# Reading a minibinder interface through its side chains

The target was a regulatory protein from Nocardiopsaceae, or possibly one domain of it: MRSIPVDTSQMVFIAAGSPRPKVKDRQTGEIKYNADGSPMWQLKVLAQVEDNDAETLLVSFPATNAITARLGTPLTVQGLTAIPWETNGRHGVAFSASSIAPLDLRRAAE

The starting design was an 86-residue minibinder: NNDEDEELFYANVKDSKGKSVFVVLFHLREDGKWYNLIFLIRGTKIVPFGVEVKGKQSEKELHDFLKDFLEKKGLDAKKMKLKKVN

Here is the predicted structure of the unmutated complex.
């Protein structure tokens, strides 16, 4: 499936849930892994672009360990892509990122 | 995280020059006390604030709190609509 890069330079992201392992098979609970061997995760995020209404997105990303992101944590999201899909007359957009990490507000304030 | 102990809200308001300010309100209980954490966001610049409050607040109380807080910061919150993150 084709992925479309998303320009995040004017976006803000806030954790809207806790990260959860992404499963390959819901019945067995088998974890999905990235090509580099890292486990895949999903995190619901609140995304804001300029004056648009904020939206919640479900973003998949690889990470060796669970990131520490409680509800309300500002986030850095790198390499965000949108993956349009259509199955059986239904459609939507899946989101994937190269990384998600808590935003260091001490650094951002400098 | 327990929905009863942590709630996340957002709103959009204007500053005195009519520029958009994105506001995030995080209402939480920590160590038996209740807090409101407020992020004022202009573009991608985030300015955080923290206020201890007397107890768990209803959505109306949170709306009134945030409106008063923002107006004290010189922001136009007259038509503010506080939205909850599900």

The site centered on a hydrophobic surface formed by the target's strand residues Val12, Ile14 and Leu46 and loop residues Ala54, Leu71, Gly72 and Pro74. Target Lys44, Gln48, Asp51 and Arg70 offered polar partners. The binder laid its strands across this surface, with its loops adding further contacts.

Every structure and binding outcome here was computed, and none was measured.

## 1. D3Y and E6D

The first candidate changed the binder's opening loop, where Asp3 had no steady target contact and Glu6 formed a salt bridge with target Arg70. Set against the starting design, it was a stronger predicted binder and became the incumbent, the design on which further replacements were made.

Tyr3 lay against target Arg70, Asp6 kept the salt bridge, and binder Phe26 and the backbone of Arg29 also engaged that arginine. Aromatic rings suit arginine's flat charged group, which may have helped, though neither replacement was tested alone.

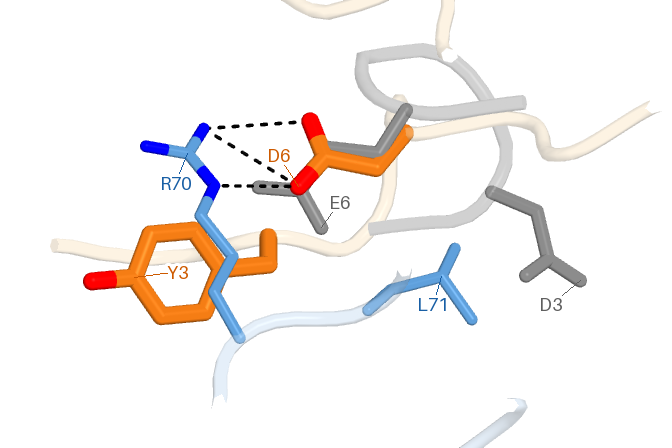
E6D and D3Y beside target Arg70 and Leu71, with old side chains in gray, new ones in orange and target residues in blue. In every panel, a dashed line is a polar contact in that particular model; only those that persist from model to model count as bonds in the text.

## 2. L8F and S20R

Leu8, on the binder's first strand, rested against target Leu71 and Gly72, while Ser20, on the second, hydrogen-bonded to target Asp51. Together, L8F and S20R made predicted binding far weaker.

The candidate could not be placed reliably on the target, leaving no contacts to interpret. Both replacements added bulk, so crowding was one possible cause.

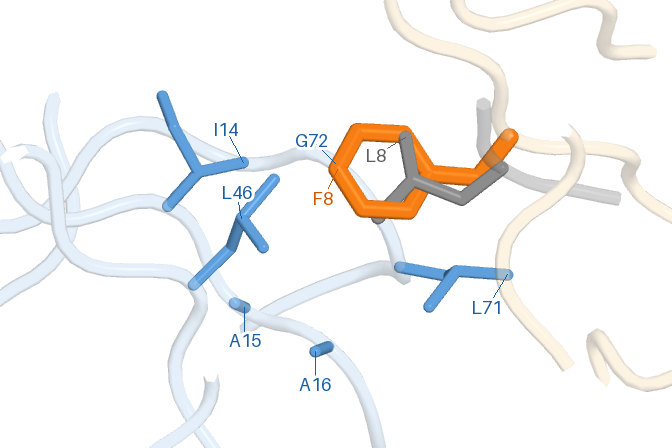
L8F with target Ile14, Ala16, Leu46, Leu71 and Gly72.

## 3. L28F

Leu28, on the binder's second strand, touched target Arg70. The L28F variant was predicted to bind better, and Phe28 joined Tyr3 and Asp6 in the incumbent.

The partner remained Arg70. A flat ring probably offered the arginine a better surface than branched leucine had.

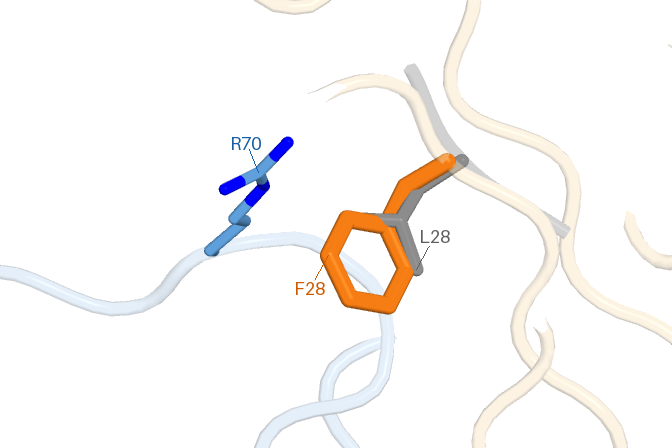
L28F next to target Arg70.

## 4. T44Y

Binder Thr44 sat in a loop against target Gln10 and Val12. Compared with the incumbent, the computed outcome for T44Y was a large loss.

Tyrosine only grazed target Ser9, Gln10 and Val12, suggesting that the ring could not settle where compact threonine had. A new salt bridge from binder Lys83 to target Asp53 did not compensate.

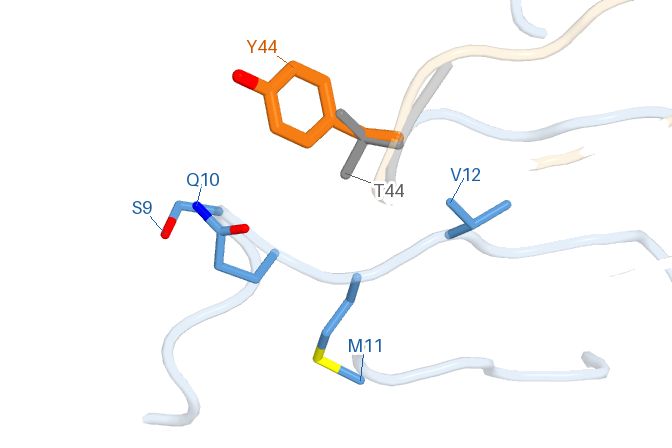
T44Y beside target Ser9, Gln10, Met11 and Val12.

## 5. D6E and T44G

This candidate returned binder Asp6, a salt-bridge partner of target Arg70, to glutamate and removed the Thr44 side chain that met target Gln10 and Val12. Following these replacements, the complex showed greatly impaired binding in the prediction.

Glu6 kept the bridge, but Gly44 had no steady contact. Binder Tyr3 also left target Arg70, and binder Val85 left target Ala16. Glycine may have cost packing and loosened its loop, though D6E could have contributed.

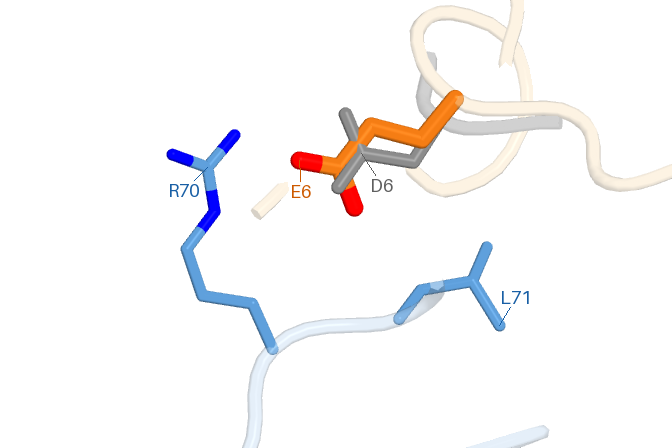
D6E near target Arg70 and Leu71.

## 6. F22D and V85K

Phe22, on the binder's second strand, covered target Leu46, Gln48 and Ala54. Val85, on the fifth, touched target Ala16 and Leu46. With F22D and V85K, the binder was expected to bind much less strongly.

Asp22 retained only target Gln48, and Lys85 hydrogen-bonded to the backbone of target Ala54. The binder shifted, and its Tyr3 and Asp6 lost target Arg70. Putting charges against a hydrophobic patch was the likely problem.

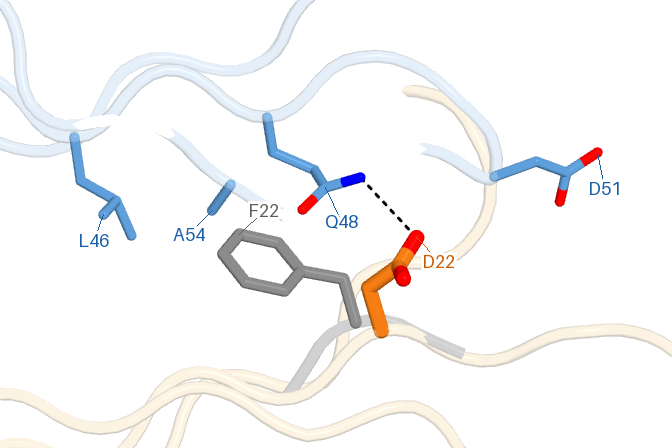
F22D with target Leu46, Gln48, Asp51 and Ala54.

## 7. L8V

L8V shortened the binder side chain that met target Leu71 and Gly72. Set against the incumbent, this variant was a weaker predicted binder.

Valine kept both partners, but binder Phe26 lost target Leu71, and binder Asn86 lost its backbone hydrogen bond to target Lys44. The shorter side chain may have subtly changed how the sheet sat.

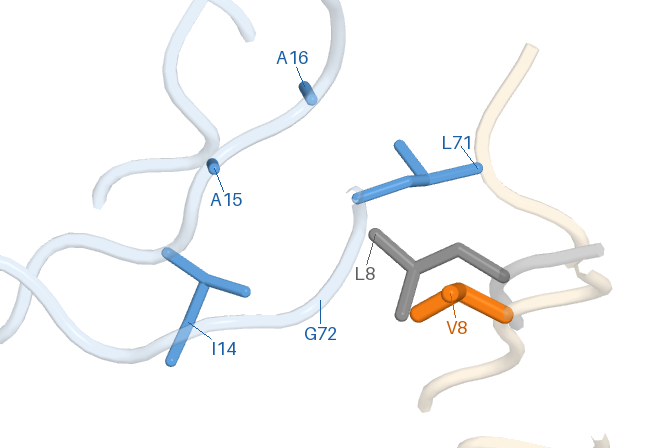
L8V among target Ile14, Ala15, Ala16, Leu71 and Gly72.

## 8. F22T and I41M

Binder Phe22 lay over target Leu46, Gln48 and Ala54, and Ile41, on the binder's third strand, touched target Val12. F22T and I41M made modelled binding far weaker.

No dependable bound arrangement emerged. Trading a broad ring for small, polar threonine plausibly removed important packing, but methionine's share could not be separated.

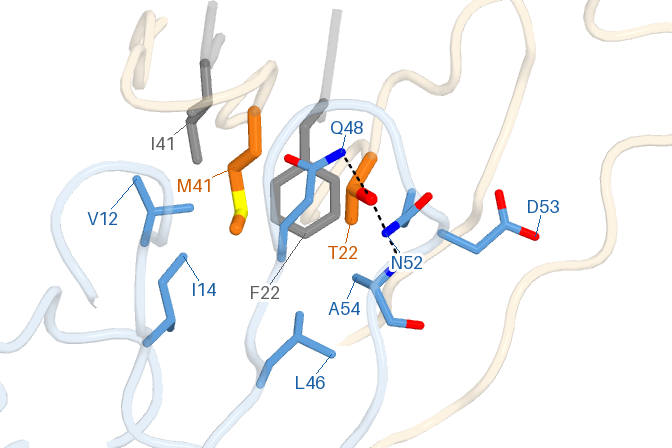
F22T and I41M with target Val12, Ile14, Leu46, Gln48 and Ala54.

## 9. Y10K

Tyr10, on the binder's first strand, pressed against target Leu46 and Ala54. The Y10K variant was predicted to bind much worse.

Lysine hydrogen-bonded to the backbone of target Ala54 but did not reproduce the ring's packing. Binder Thr44 and Val85 also lost target Val12 and Ala16, respectively. A polar bond seemed a poor exchange for covering this nonpolar surface.

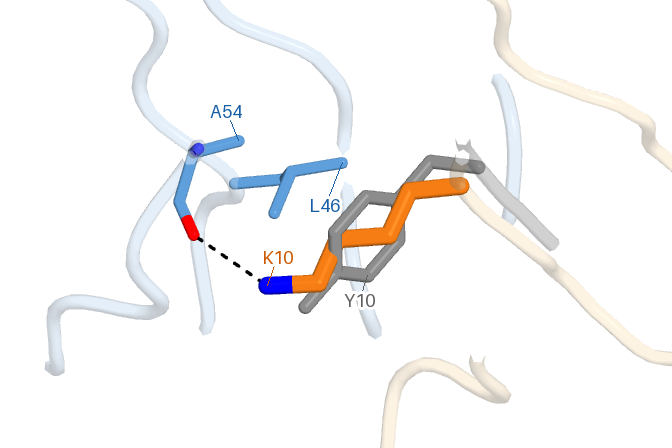
Y10K beside target Leu46 and Ala54.

## 10. Y3R and I41F

Binder Tyr3 leaned on target Arg70, and binder Ile41 on target Val12. Relative to the incumbent, the predicted outcome for Y3R with I41F was a loss.

Phe41 reached target Ile14 as well as Val12. However, Arg3 found no steady partner, and binder Asp6 and Phe26 lost their interactions with target Arg70. Repulsion between the arginines may have outweighed the added packing, although the larger ring could also have been at fault.

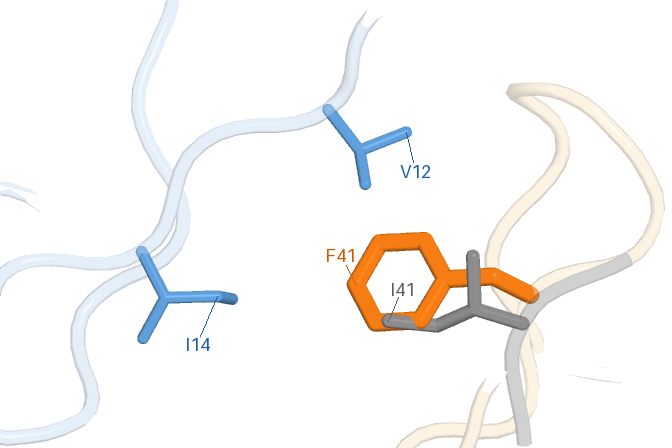
I41F next to target Val12 and Ile14.

## 11. F26W

Phe26, on the binder's second strand, contacted target Arg70 and Leu71. Following F26W, the complex showed essentially unchanged predicted binding, and the incumbent stayed.

Tryptophan kept those partners, reached target Gly72 and hydrogen-bonded to the backbone of target Leu71. The contacts did not explain why this brought no benefit.

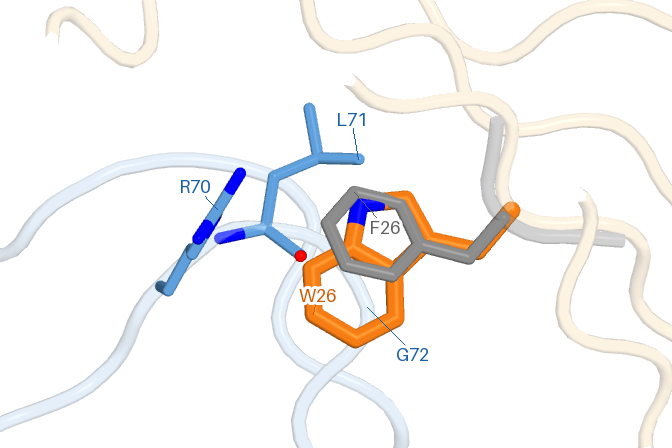
F26W against target Arg70, Leu71 and Gly72.

## 12. P48L and N86D

Pro48, on the binder's fourth strand, had no steady target contact in the incumbent, while the binder's terminal Asn86 made a backbone hydrogen bond to target Lys44. Carrying P48L and N86D, the binder was expected to bind far less strongly.

Asp86 kept the bond, and Leu48 merely brushed target Leu105, so the contacts left the loss unexplained. Proline may have maintained a useful backbone shape, or the added charge may have been unfavorable.

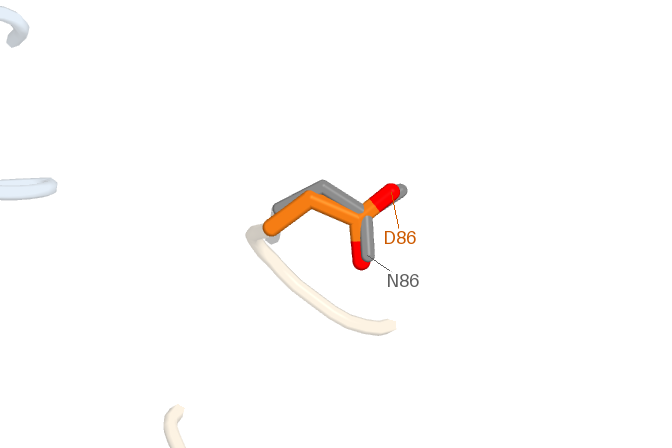
N86D, with no target residue close enough to be drawn.

## 13. F22L and K45R

This candidate put leucine in place of binder Phe22, which touched target Leu46, Gln48 and Ala54, and arginine in place of binder Lys45, a fourth-strand residue without a steady partner. It was predicted to bind worse.

Leu22 held target Gln48 and Ala54 but missed Leu46, and binder Ser20 lost its hydrogen bond to target Asp51. New contacts from binder Asn12 to target Asp53 and Ala54 did not make up the difference. Leucine perhaps lacked the ring's reach, though K45R was not ruled out.

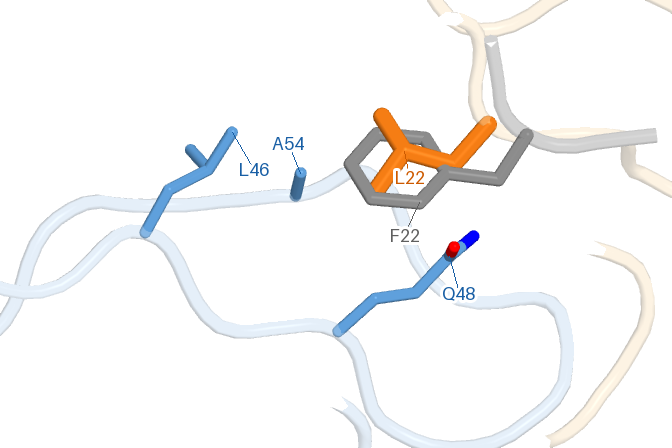
F22L with target Leu46, Gln48 and Ala54.

## 14. Y10F

Y10F removed the hydroxyl from the binder ring lying against target Leu46 and Ala54. The computed outcome was a wash, so the incumbent kept tyrosine.

Phenylalanine touched the same residues. Read alongside Y10K, this suggested that the ring did the work and the hydroxyl was dispensable.

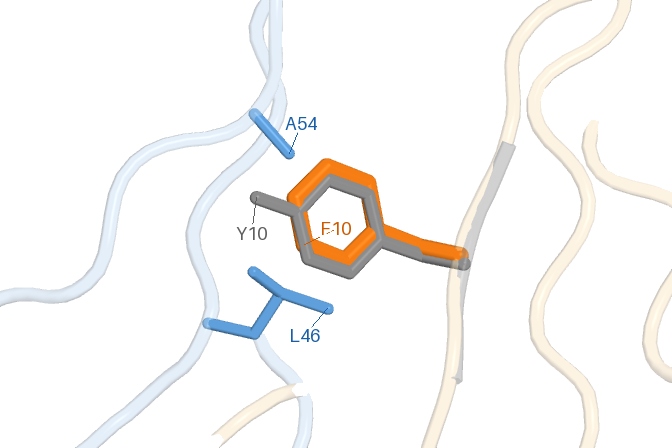
Y10F beside target Leu46 and Ala54.

## 15. T44L and P48N

Binder Thr44 nestled against target Gln10 and Val12, while binder Pro48 lacked a steady contact. After T44L and P48N, the modelled complex showed severely impaired binding.

Leu44 kept only target Gln10, and Asn48 scarcely reached target Leu105. Either change could have been responsible: leucine may have fitted the loop poorly, and removing proline may have altered the strand.

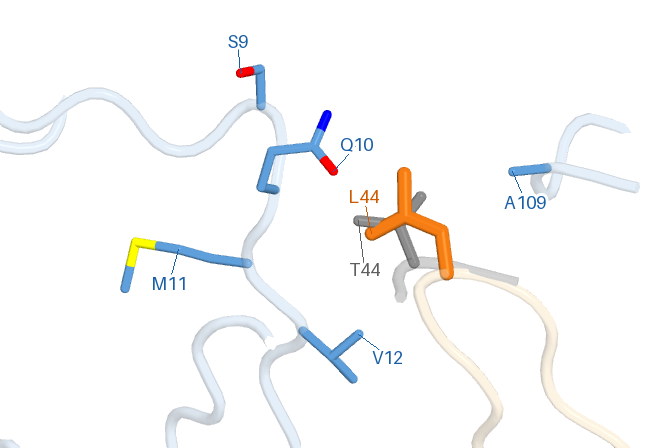
T44L near target Ser9, Gln10, Met11, Val12 and Ala109.

## 16. L8F

Here L8F appeared without S20R, replacing the binder leucine that touched target Leu71 and Gly72. It made predicted binding far weaker.

The ring kept those partners and added target Ile14, Ala16 and Leu46, so touching more of the target did not mean a better fit. Since valine had also fared worse, the space seemed suited to leucine's size and shape, with phenylalanine probably crowding it.

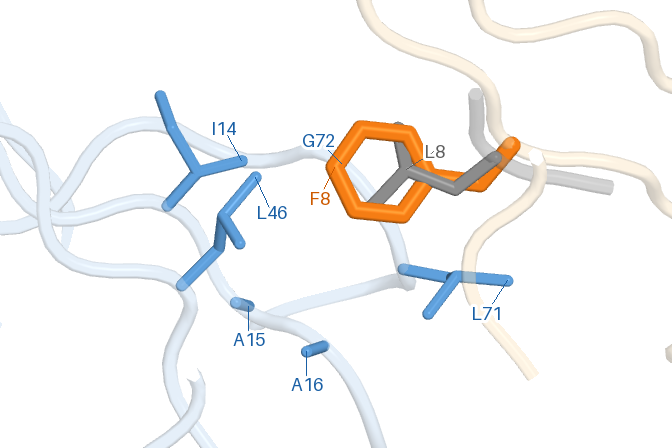
L8F among target Ile14, Ala16, Leu46, Leu71 and Gly72.

## 17. Y3F and F22I

Binder Tyr3 touched target Arg70, and binder Phe22 spanned target Leu46, Gln48 and Ala54. The variant with Y3F and F22I was predicted to bind much worse.

Its position on the target was too uncertain to read contacts from. Y3F preserved a ring whereas F22I removed one, making the latter the likelier cause, though it was not isolated.

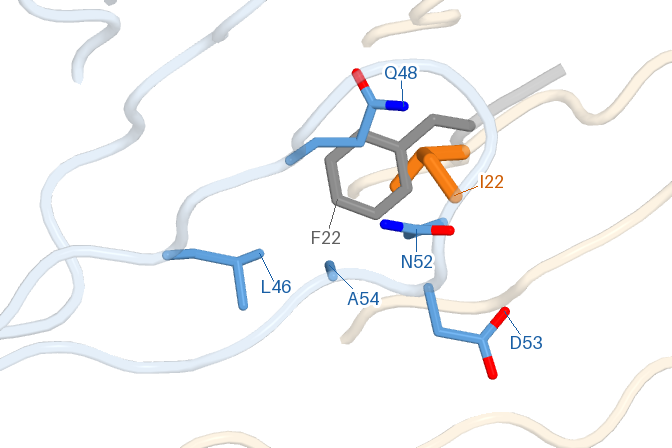
F22I with target Leu46, Gln48, Asn52, Asp53 and Ala54.

## 18. Y10M and F22I

The binder's Tyr10 and Phe22 shared target Leu46 and Ala54, with Phe22 also touching Gln48. With Y10M and F22I, the binder was expected to bind far less strongly.

Again, no trustworthy complex emerged. Both new side chains were hydrophobic, which suggested that this patch needed the breadth of aromatic rings as well as their greasiness.

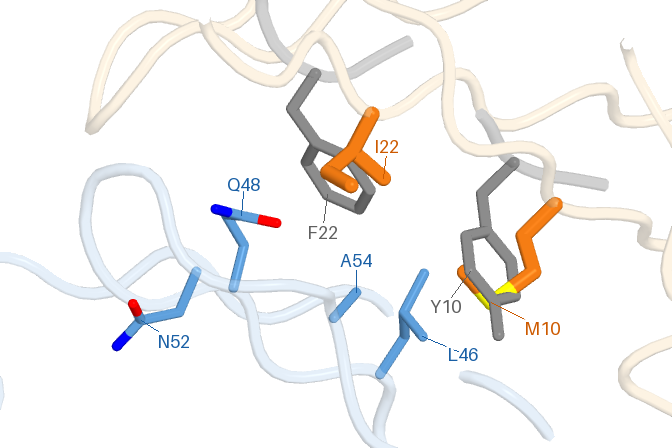
F22I and Y10M near target Leu46, Gln48, Asn52 and Ala54.

## 19. F26V and K45H

Binder Phe26 rested on target Arg70 and Leu71, while binder Lys45 had no steady partner. Set against the incumbent, the variant with F26V and K45H was a stronger predicted binder, and both replacements were kept.

Val26 touched target Gly72, and His45 made no steady contact. Binder Leu8 traded target Gly72 for Ile14 and Ala16, and binder Ile46 met target Pro74. The smaller valine may have let the sheet settle differently, but a contribution from histidine could not be excluded.

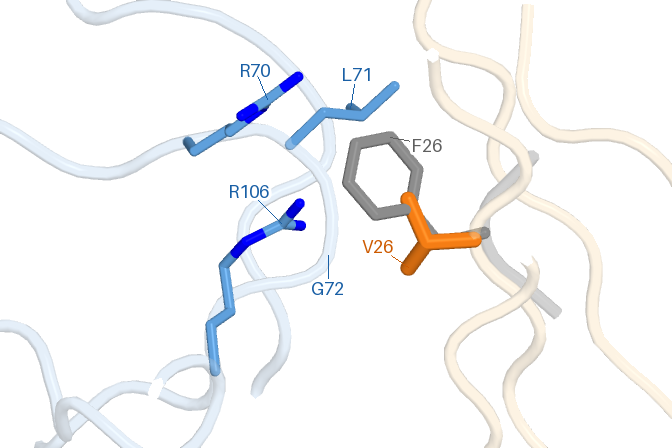
F26V with target Arg70, Leu71, Gly72 and Arg106.

## The resulting design

Candidate 19 was the best overall, with far better predicted binding than the start and a confidently modelled interface. It carried D3Y, E6D, F26V, L28F and K45H.

Its sequence was: NNYEDDELFYANVKDSKGKSVFVVLVHFREDGKWYNLIFLIRGTHIVPFGVEVKGKQSEKELHDFLKDFLEKKGLDAKKMKLKKVN

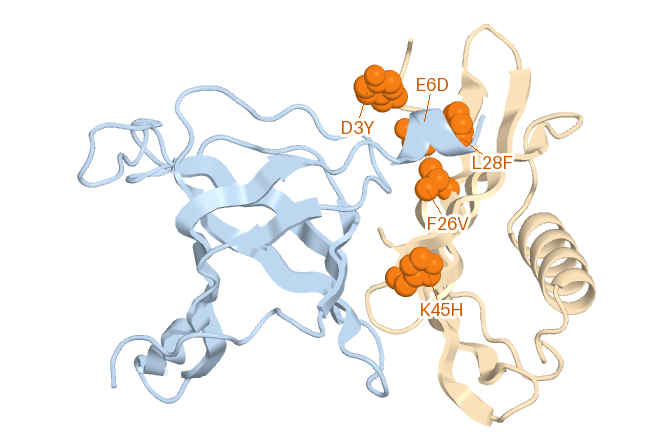
The final complex, with the target in pale blue, the binder in pale orange and side chains that differ from the start as orange spheres.

## What this target wants from a binder

The predictions favored aromatic rings over target Leu46 and Ala54: tyrosine or phenylalanine at binder position 10, and phenylalanine at 22, supported by Val85. Every candidate that put a charge at these positions or removed a ring fared worse, although positions 22 and 85 were never changed alone.

Around target Arg70, they favored rings and acidic side chains, supplied by binder Tyr3, Phe28, Asp6 and Glu30. Only Phe28 had its benefit isolated. A positive charge at binder position 3 looked best avoided.

Elsewhere, the predictions favored close fit over bulk. Binder position 8 preferred leucine to both valine and phenylalanine. Position 26 gained nothing from tryptophan and did best as valine, paired with His45. Every candidate that replaced binder Ile41 or Thr44, both against target Val12, lost ground, as did those replacing binder Pro48, though only T44Y was tested alone. Binder Val24, Phe39 and Ile46 completed the hydrophobic face against target Ile14, Pro74 and Leu105 and were never varied. Enlarging a side chain simply to touch more of the target was no reliable route to better predicted binding.